Substitutions in a nanobody directed at a bacterial glycosyltransferase

The target was a bacterial glycosyltransferase family 2 protein.

Target sequence: MGVFFSIIIPVYNGEQYIKNCLDSIYRQGLGDDDFEVICVNDCSTDNTAQVISEYGKFHQNIRLINHETNRRQGSARNTGVKVAKGDYILYIDADDTFESNALPLLRNVIEKIKIWIF

Starting nanobody (the binder), numbered sequentially: QVQLQESGGGLVQPGGSLRLSCAASGSISSIAFMGWYRQAPGKQREPVAISINSSSALYAEPVKGRFTISRDNAQNKVYLQMNSLKPEDTAVYYCWLLDTRDGDESWGQGTQVTVSS

Computed backbone of the complex, before any changes:
């Protein structure tokens, strides 16, 4: 059993909202072995990278990738996909959040479909 | 109980496009997955696309790159843009909603899509 979700977060100048986004992911109740978080910092000019790095002190399954120049959100998503190890790729913007219980329910939907196919 | 109503189905030639719409009404939480399943004659109902949030969706392999799901959370609507349609896409398409608060599923009555020369 590997990583089920790779959650890719493109971020530019998100120091004020990236923590709320990350909190919404880590409050889902998934085990740390079941998902990974890949933050792609698109050359922010504020404290975004520092906020993410401080968050990562408490979680082993989060990575920060820094772009050297601002390449837009689409390029940041592609960067994240290239290193993703999860079975399923999810994106979330740094100023957005997942609803509570959303990811466990989505996993159940995906696993139910697999049972029907087999 | 949530009520789902689909529209936009029809007859189209191979290579054509259709856009399906689904409106959700009733007691809806703001926290729901919405999407589309389909059922071809003699086959089991299968997923097509699921909208997770404004940025993320899952697609079945046969439709990746051709179909795009989108949603309007303010109006509780979900759309399926279907491009480059093939005869294999002929099916009844069902709108689907999962309320993430209680896990309740809701289904529309379906809209027929026929792709034929």
């Amino acid at each position: 059993m590997g990583v089920f979700f790779s959650i890719i977060i493109p971020v530019y100048n998100g120091e004020q909202y990236i923590k709320n986004c990350l909190d919404s992911i880590y409050r889902q109740g998934l085990g740390d072995d079941d998902f990974e978080v890949i933050c792609v910092n698109d050359c922010s000019t504020d404290n975004t990278a520092q906020v993410i790095s401080e968050y990562g002190k408490f979680h082993q399954n989060i990575r920060l990738i820094n772009h050297e120049t601002n390449r837009r959100q689409g390029s940041a998503r592609n960067t994240g996909v290239k290193v993703a190890k999860g079975d399923y790729i999810l994106y979330i913007d740094a100023d957005d959040t997942f609803e509570s219980n959303a990811l466990p329910l989505l996993r159940n939907v995906i696993e139910k479909i697999k049972i029907w196919i087999f | 109980q949530v009520q789902l109503q689909e529209s936009g189905g029809g007859l189209v030639q191979p290579g054509g496009s259709l856009r399906l719409s689904c409106a959700a009404s009733g007691s809806i939480s703001s926290i729901a997955f919405m999407g589309w399943y389909r059922q071809a004659p003699g086959k089991q109902r299968e997923p097509v696309a699921i909208s997770i949030n404004s940025s993320s969706a899952l697609y079945a392999e046969p439709v990746k790159g051709r179909f795009t799901i989108s949603r309007d959370n303010a109006q509780n609507k979900v759309y399926l843009q279907m491009n480059s349609l093939k005869p294999e896409d002929t099916a009844v398409y069902y709108c689907w909603l999962l309320d993430t608060r209680d896990g309740d599923e809701s289904w529309g009555q379906g809209t027929q899509v026929t792709v034929s020369s």

All structures and effects described here were predicted by computation, and none was measured experimentally.

Step 1. S55G and S56R, in CDR2, left predicted binding about the same. The serines had only grazed the target near Y91. G55 made no steady contact, while R56 hydrogen-bonded to the backbone of target D87 and lay against Y88. The binder adopted a different pose with no net benefit, and the starting design remained the parent.

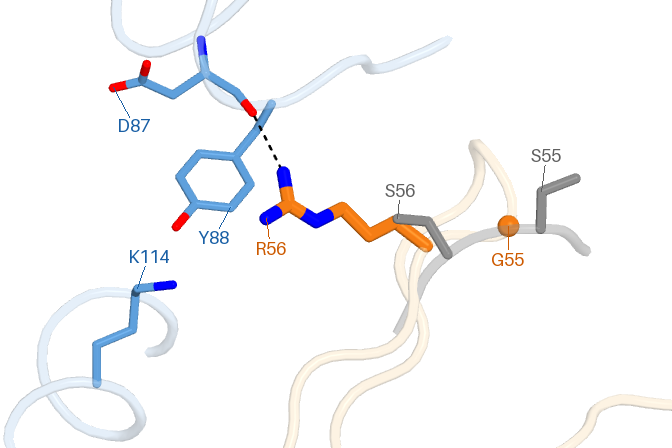
S55G and S56R near target D87, Y88 and K114, with the old binder laid onto the new pose; old side chains are gray, new ones orange and target residues blue. These views use one predicted model apiece and draw its polar contacts as dashes; the text follows the consensus of the predictions, so the two can differ.

Step 2. With A57L in CDR2 and D102T in CDR3, predicted binding was much stronger. A57 had made no steady contact, whereas L57 formed a backbone-to-backbone hydrogen bond with Y91 in a target strand. Binder position 102 made no steady contact before or after, and binder F33 lost target L105. Leucine favors extended backbones more than alanine does and may have helped CDR2 pair with the strand, although the substitutions were not tested separately. Both were carried forward.

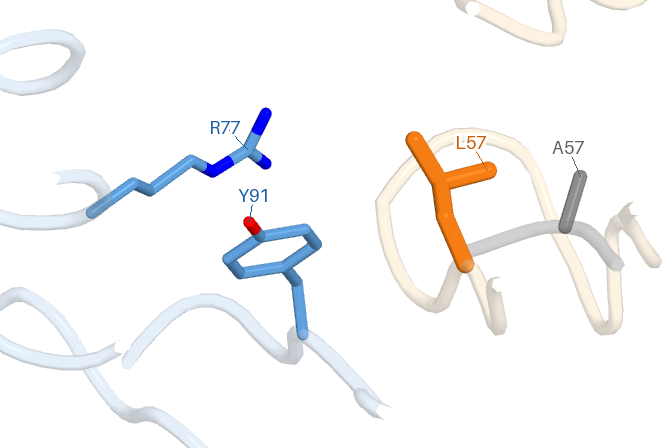
A57L beside target R77 and Y91.

Step 3. I50V, in CDR2, made no appreciable difference to the modelled interaction. Valine packed against L106 in a target helix as isoleucine had, suggesting that a slightly smaller hydrophobic side chain sufficed. Binder S55 lost its contact with target D93. The parent was retained.

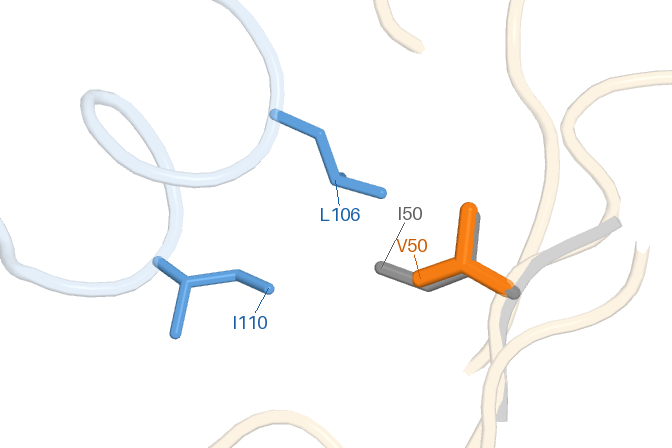
I50V with target L106 and I110.

Step 4. The CDR2 pair L57F and L58A was predicted to destabilize the complex. F57 preserved the backbone bond to target Y91. L58, however, had reached target F5, Y88, L106 and I110, bridging strands and helix, whereas alanine touched only L90. Binder F33 regained target L105, while binder L98 lost V109. Underfilling the hydrophobic site around position 58 was the likelier cause, and neither substitution was kept.

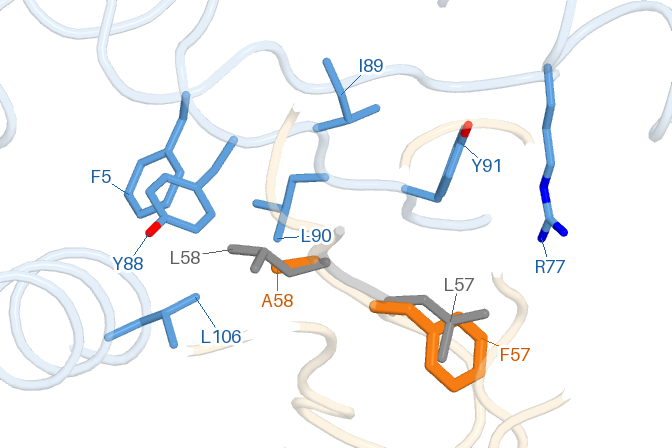
L57F and L58A among target F5, Y88, L90, Y91 and L106.

Step 5. L58K alone gave a variant expected to be a much weaker binder. No reliable pose was obtained, so the lysine's contacts could not be assigned. The leucine had been surrounded by target F5, Y88, L106 and I110, where a charged amine would presumably be costly to bury. The parent kept L58.

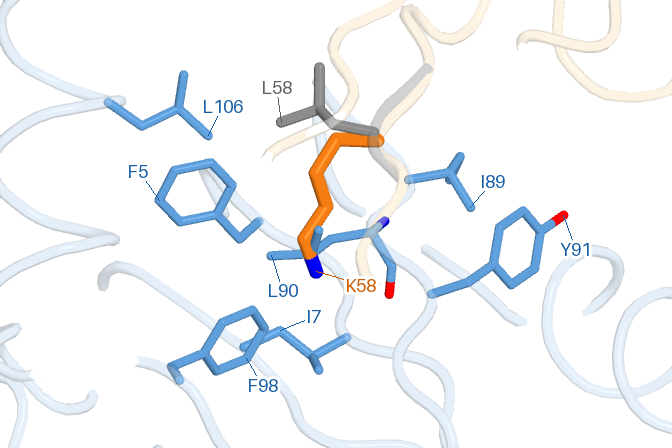
L58K near target F5, L90 and L106, with the variant laid onto the parent's pose.

Step 6. S56I was predicted to stabilize the complex. Serine had merely brushed target Y91, I92, D96 and F98, but isoleucine packed against I92, D96 and F98, where the strand gave way to a loop. Binder F33, I50 and L58 gained contacts with target L105, I110 and L90, respectively, although binder S55 lost D93. The branched hydrophobic side chain probably covered nonpolar surface that serine had left open. This variant became the parent.

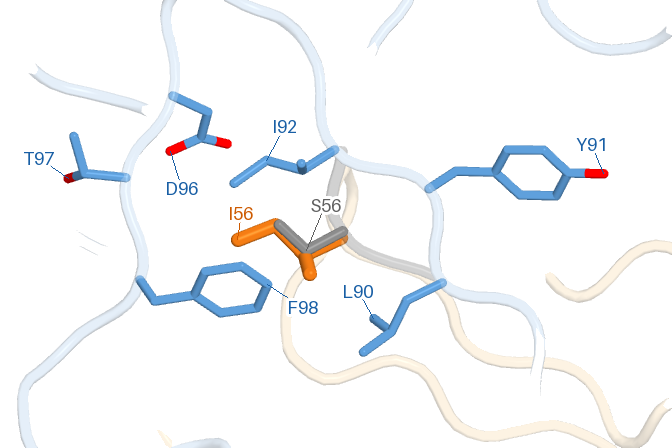
S56I against target I92, D96 and F98.

Step 7. When L58V was combined with L98G in CDR3, the modelled interaction became much weaker. V58 still touched target Y88, L90 and L106 but no longer reached F5 or I110. Glycine gave up the packing of binder L98 on the helical target residues L105 and V109. Binder I56 gained target L90, but both substitutions reduced hydrophobic contact, and either could have driven the decline. They were discarded.

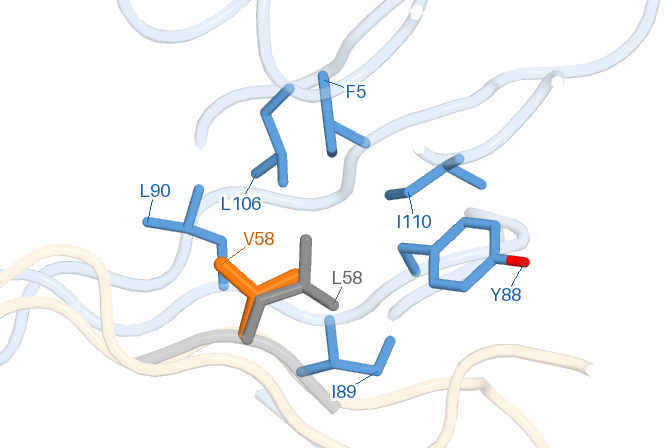
L58V with target F5, Y88, L90, L106 and I110.

Step 8. The CDR2 substitution Y59K was far inferior by the score. Y59 had formed a backbone bond with target I89 and laid its ring on Y91; lysine did neither and touched Y88 instead. Binder F33, I50 and L58 each lost a helix contact, while framework Y37 and Q44 picked up target I113 and K114. The tyrosine may therefore have helped hold CDR2 in register with the strand, and it was retained.

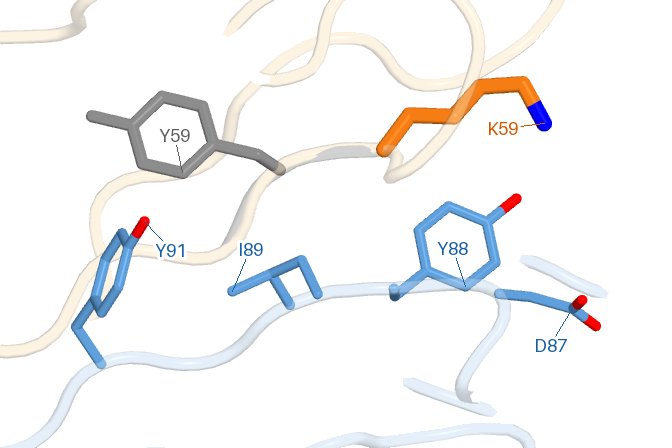
Y59K beside target D87, Y88, I89 and Y91.

Step 9. Introducing I56F and L98F together made predicted binding weaker. F56 kept target I92, D96 and F98 and added T97, while the new CDR3 phenylalanine still lay on target L105 and V109. Binder K64 also gained a hydrogen bond to the backbone of target A84. The contacts did not explain the decline, though a rigid ring may have fitted less well at either site. The parent was unchanged.

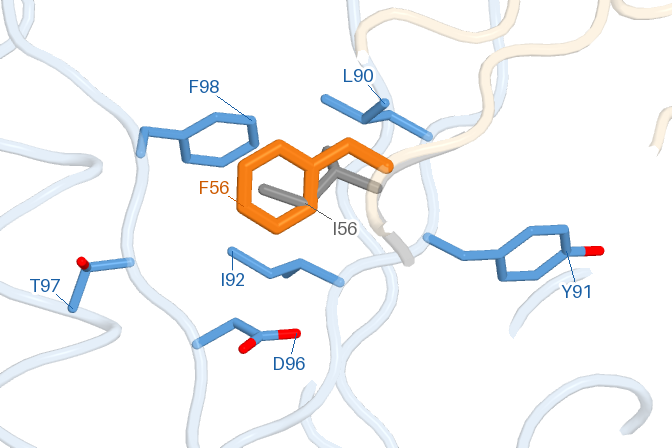
I56F with target I92, D96, T97 and F98.

Step 10. D104E, in CDR3, was neutral by the score. Neither acidic side chain made steady contact with the target, so the extra methylene apparently had nothing to act on. It was not adopted.

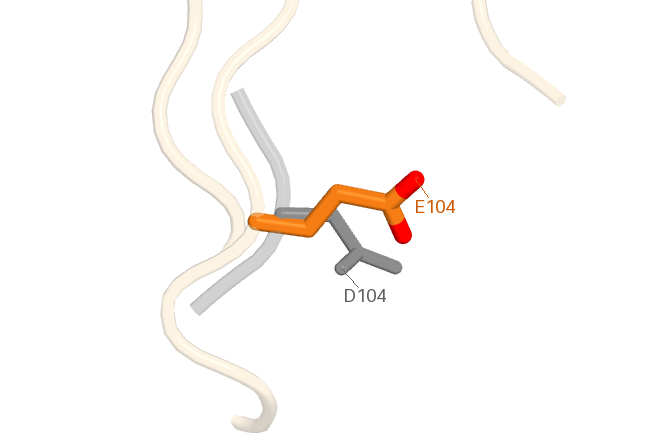
D104E, with no target residue close enough to be drawn.

Step 11. The variant carrying F33W in CDR1 and G103E in CDR3 was expected to be a stronger binder. Tryptophan lay on target L105 and L106, as phenylalanine had, and E103 added packing on L105 where glycine had made no steady contact. Framework Y37 and W107 gained target K114, while binder I50 lost I110 and binder I52 lost L106. The larger ring and the glutamate's aliphatic stem may each have covered the helix better, but their contributions were not separated. Both entered the parent.

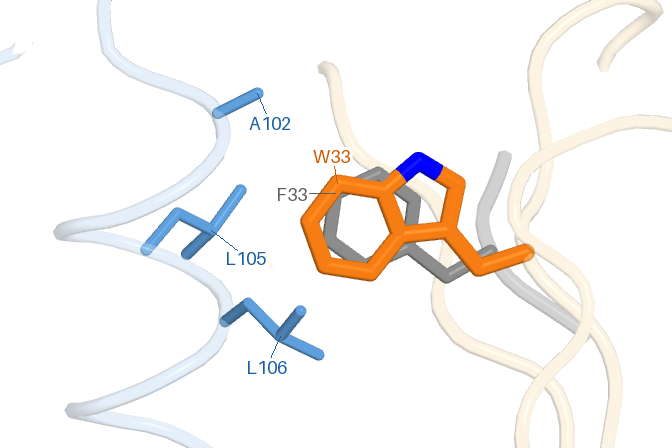
F33W against target A102, L105 and L106.

Step 12. I56R with L58P was predicted to destabilize the complex greatly. Arginine made no steady contact in place of isoleucine's packing on target I92, D96 and F98, and proline retained only L90 of leucine's partners. The hydrogen bonds from binder L57 to target Y91 and from binder S55 to target D96 also disappeared. Proline lacks an amide hydrogen and restricts the backbone, so it plausibly disturbed strand pairing on top of the lost packing. Neither was carried forward.

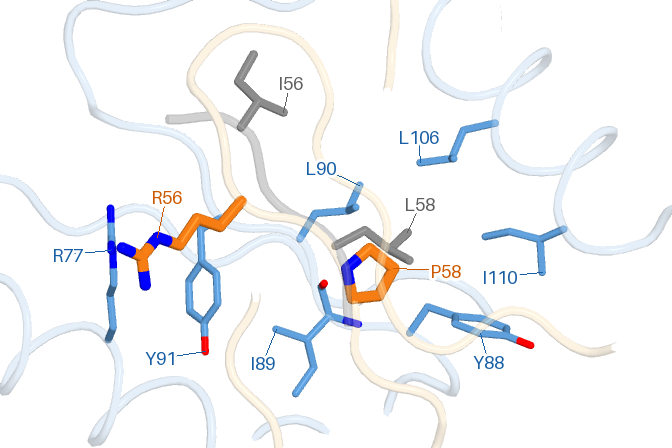
I56R and L58P near target Y88, L90, Y91, L106 and I110.

Step 13. Predicted binding was much weaker after W33I and L57V. I33 made no steady contact where tryptophan had covered target L105 and L106. V57, in contrast, kept the backbone bond to target Y91 and also packed against that residue. Binder L58 lost target I110, and binder E105 lost its salt bridge to target K114. Removal of the aromatic ring seemed the more likely cause, though it was not isolated. The parent stood.

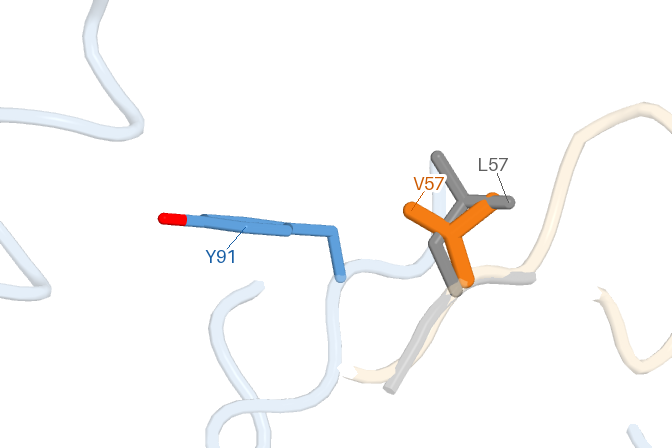
L57V beside target Y91.

Step 14. N53Q in CDR2 and T100A in CDR3 left the modelled interaction essentially unchanged. N53 had hardly reached target D96, whereas glutamine hydrogen-bonded to the backbone of T97 and E99 and packed on F98 and E99. Alanine gave up most of threonine's contact with target L105, and binder I50 and I56 lost L106 and D96, respectively. Gains and losses may have cancelled, and the pair was not kept.

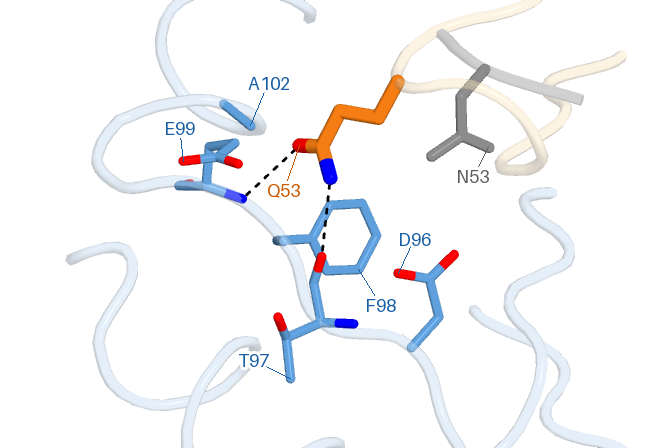
N53Q along target D96, T97, F98 and E99.

Step 15. A variant with L58P and the CDR3 substitution E105P was expected to bind much more weakly. P58 touched target L90 and L106 but missed F5, Y88 and I110, and the backbone bond from binder L57 to target Y91 was again lost. P105 exchanged the salt bridge to target K114 for packing on W116. A new salt bridge from binder E103 to target K112 evidently did not compensate. The repeated loss of the Y91 bond pointed to P58 as disruptive, and both prolines were dropped.

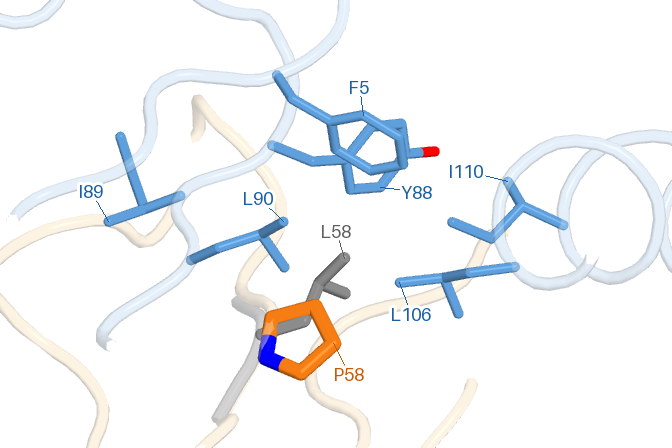
L58P among target F5, Y88, L90, L106 and I110.

Step 16. With I50T, the modelled interaction got weaker. Threonine made no steady contact where isoleucine had packed on target L106. Binder Y37 and W107 shifted from target K114 to I113, and the salt bridge from binder E105 to K114 broke. Since the similarly sized valine had been tolerated in an earlier parent, the polar hydroxyl was the probable liability. I50 was retained.

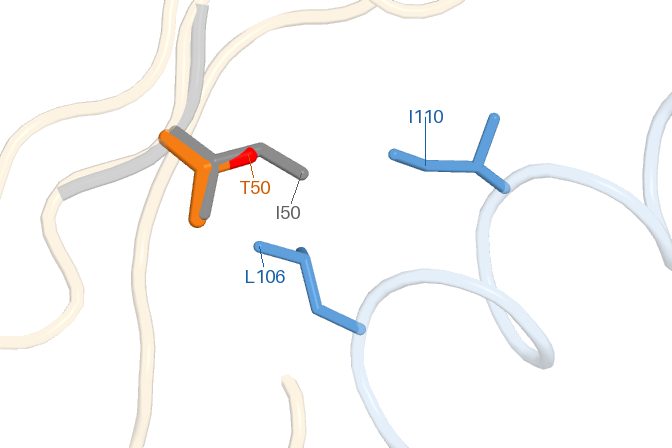
I50T near target L106 and I110.

Step 17. N53H with T100K was predicted neither to stabilize nor to destabilize the complex. Histidine turned asparagine's marginal contact with target D96 into a hydrogen bond, and lysine traded threonine's packing on target L105 for a salt bridge to E99. Binder I50 and L98 lost target L106 and L105, respectively. The new polar bonds, which must compete with water, may only have offset the lost packing. The parent was kept.

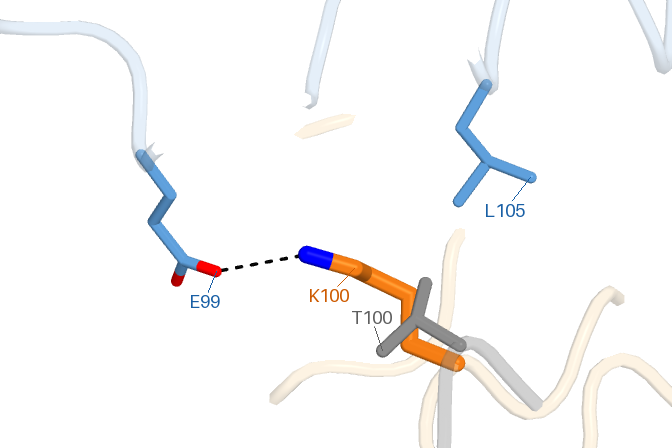
T100K with target E99 and L105.

Step 18. The combination of I56Y and Y59S was inferior by the score. Y56 kept target I92 and F98 but lost D96. S59 preserved the backbone bond to target I89 but not the packing on Y91. Binder S55 gained a backbone bond with target D93 and packing on D96, while binder I50 lost L106. A poorly fitting ring at 56, the missing ring at 59, or both could have been responsible. Neither substitution was adopted.

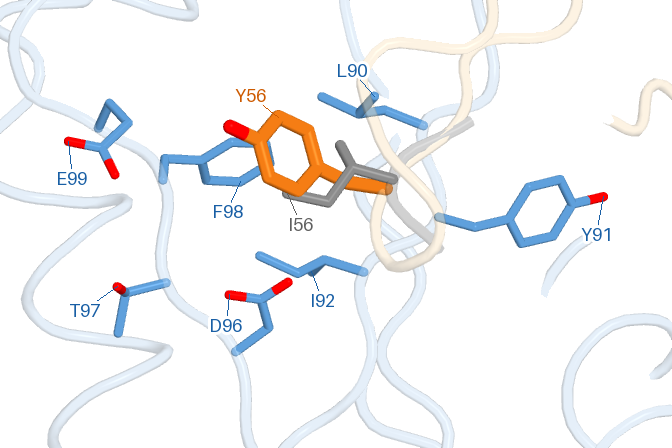
I56Y with target I92, D96 and F98.

The best design overall was that of step 11, carrying F33W, S56I, A57L, D102T and G103E. Its interface was modelled with confidence, and its predicted binding was much stronger than that of the starting nanobody.

Final sequence: QVQLQESGGGLVQPGGSLRLSCAASGSISSIAWMGWYRQAPGKQREPVAISINSSILLYAEPVKGRFTISRDNAQNKVYLQMNSLKPEDTAVYYCWLLDTRTEDESWGQGTQVTVSS

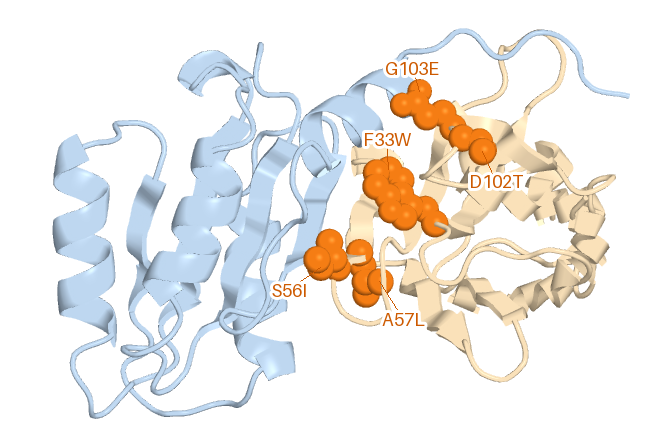
The whole final complex, with the target pale blue, the binder pale orange and side chains that differ from the start as orange spheres.

The predictions favored a CDR2 paired with the target strand through backbone bonds from binder L57 to Y91 and from binder Y59 to I89. Around this pairing, they favored isoleucine at 56 against target I92 and F98, tyrosine at 59 over target Y91, and leucine at 58 among target F5, Y88, L90, L106 and I110. On the target helix bearing L105, L106 and V109, the preferred binder residues were an aromatic at 33, isoleucine or valine at 50, and leucine at 98. At the rim, binder E105 paired with target K114, while positions 53, 100 and 104 accepted the replacements tried without predicted gain.

The predictions argued most directly against lysine at binder positions 58 or 59 and a polar side chain at 50. They also disfavored variants with a smaller residue or proline at 58, arginine or an aromatic replacing I56, or no ring at 33 or 59, although those changes were tested only in pairs. Overall, they favored close-fitting hydrophobic side chains around an intact strand pairing over additional polar bonds at the periphery.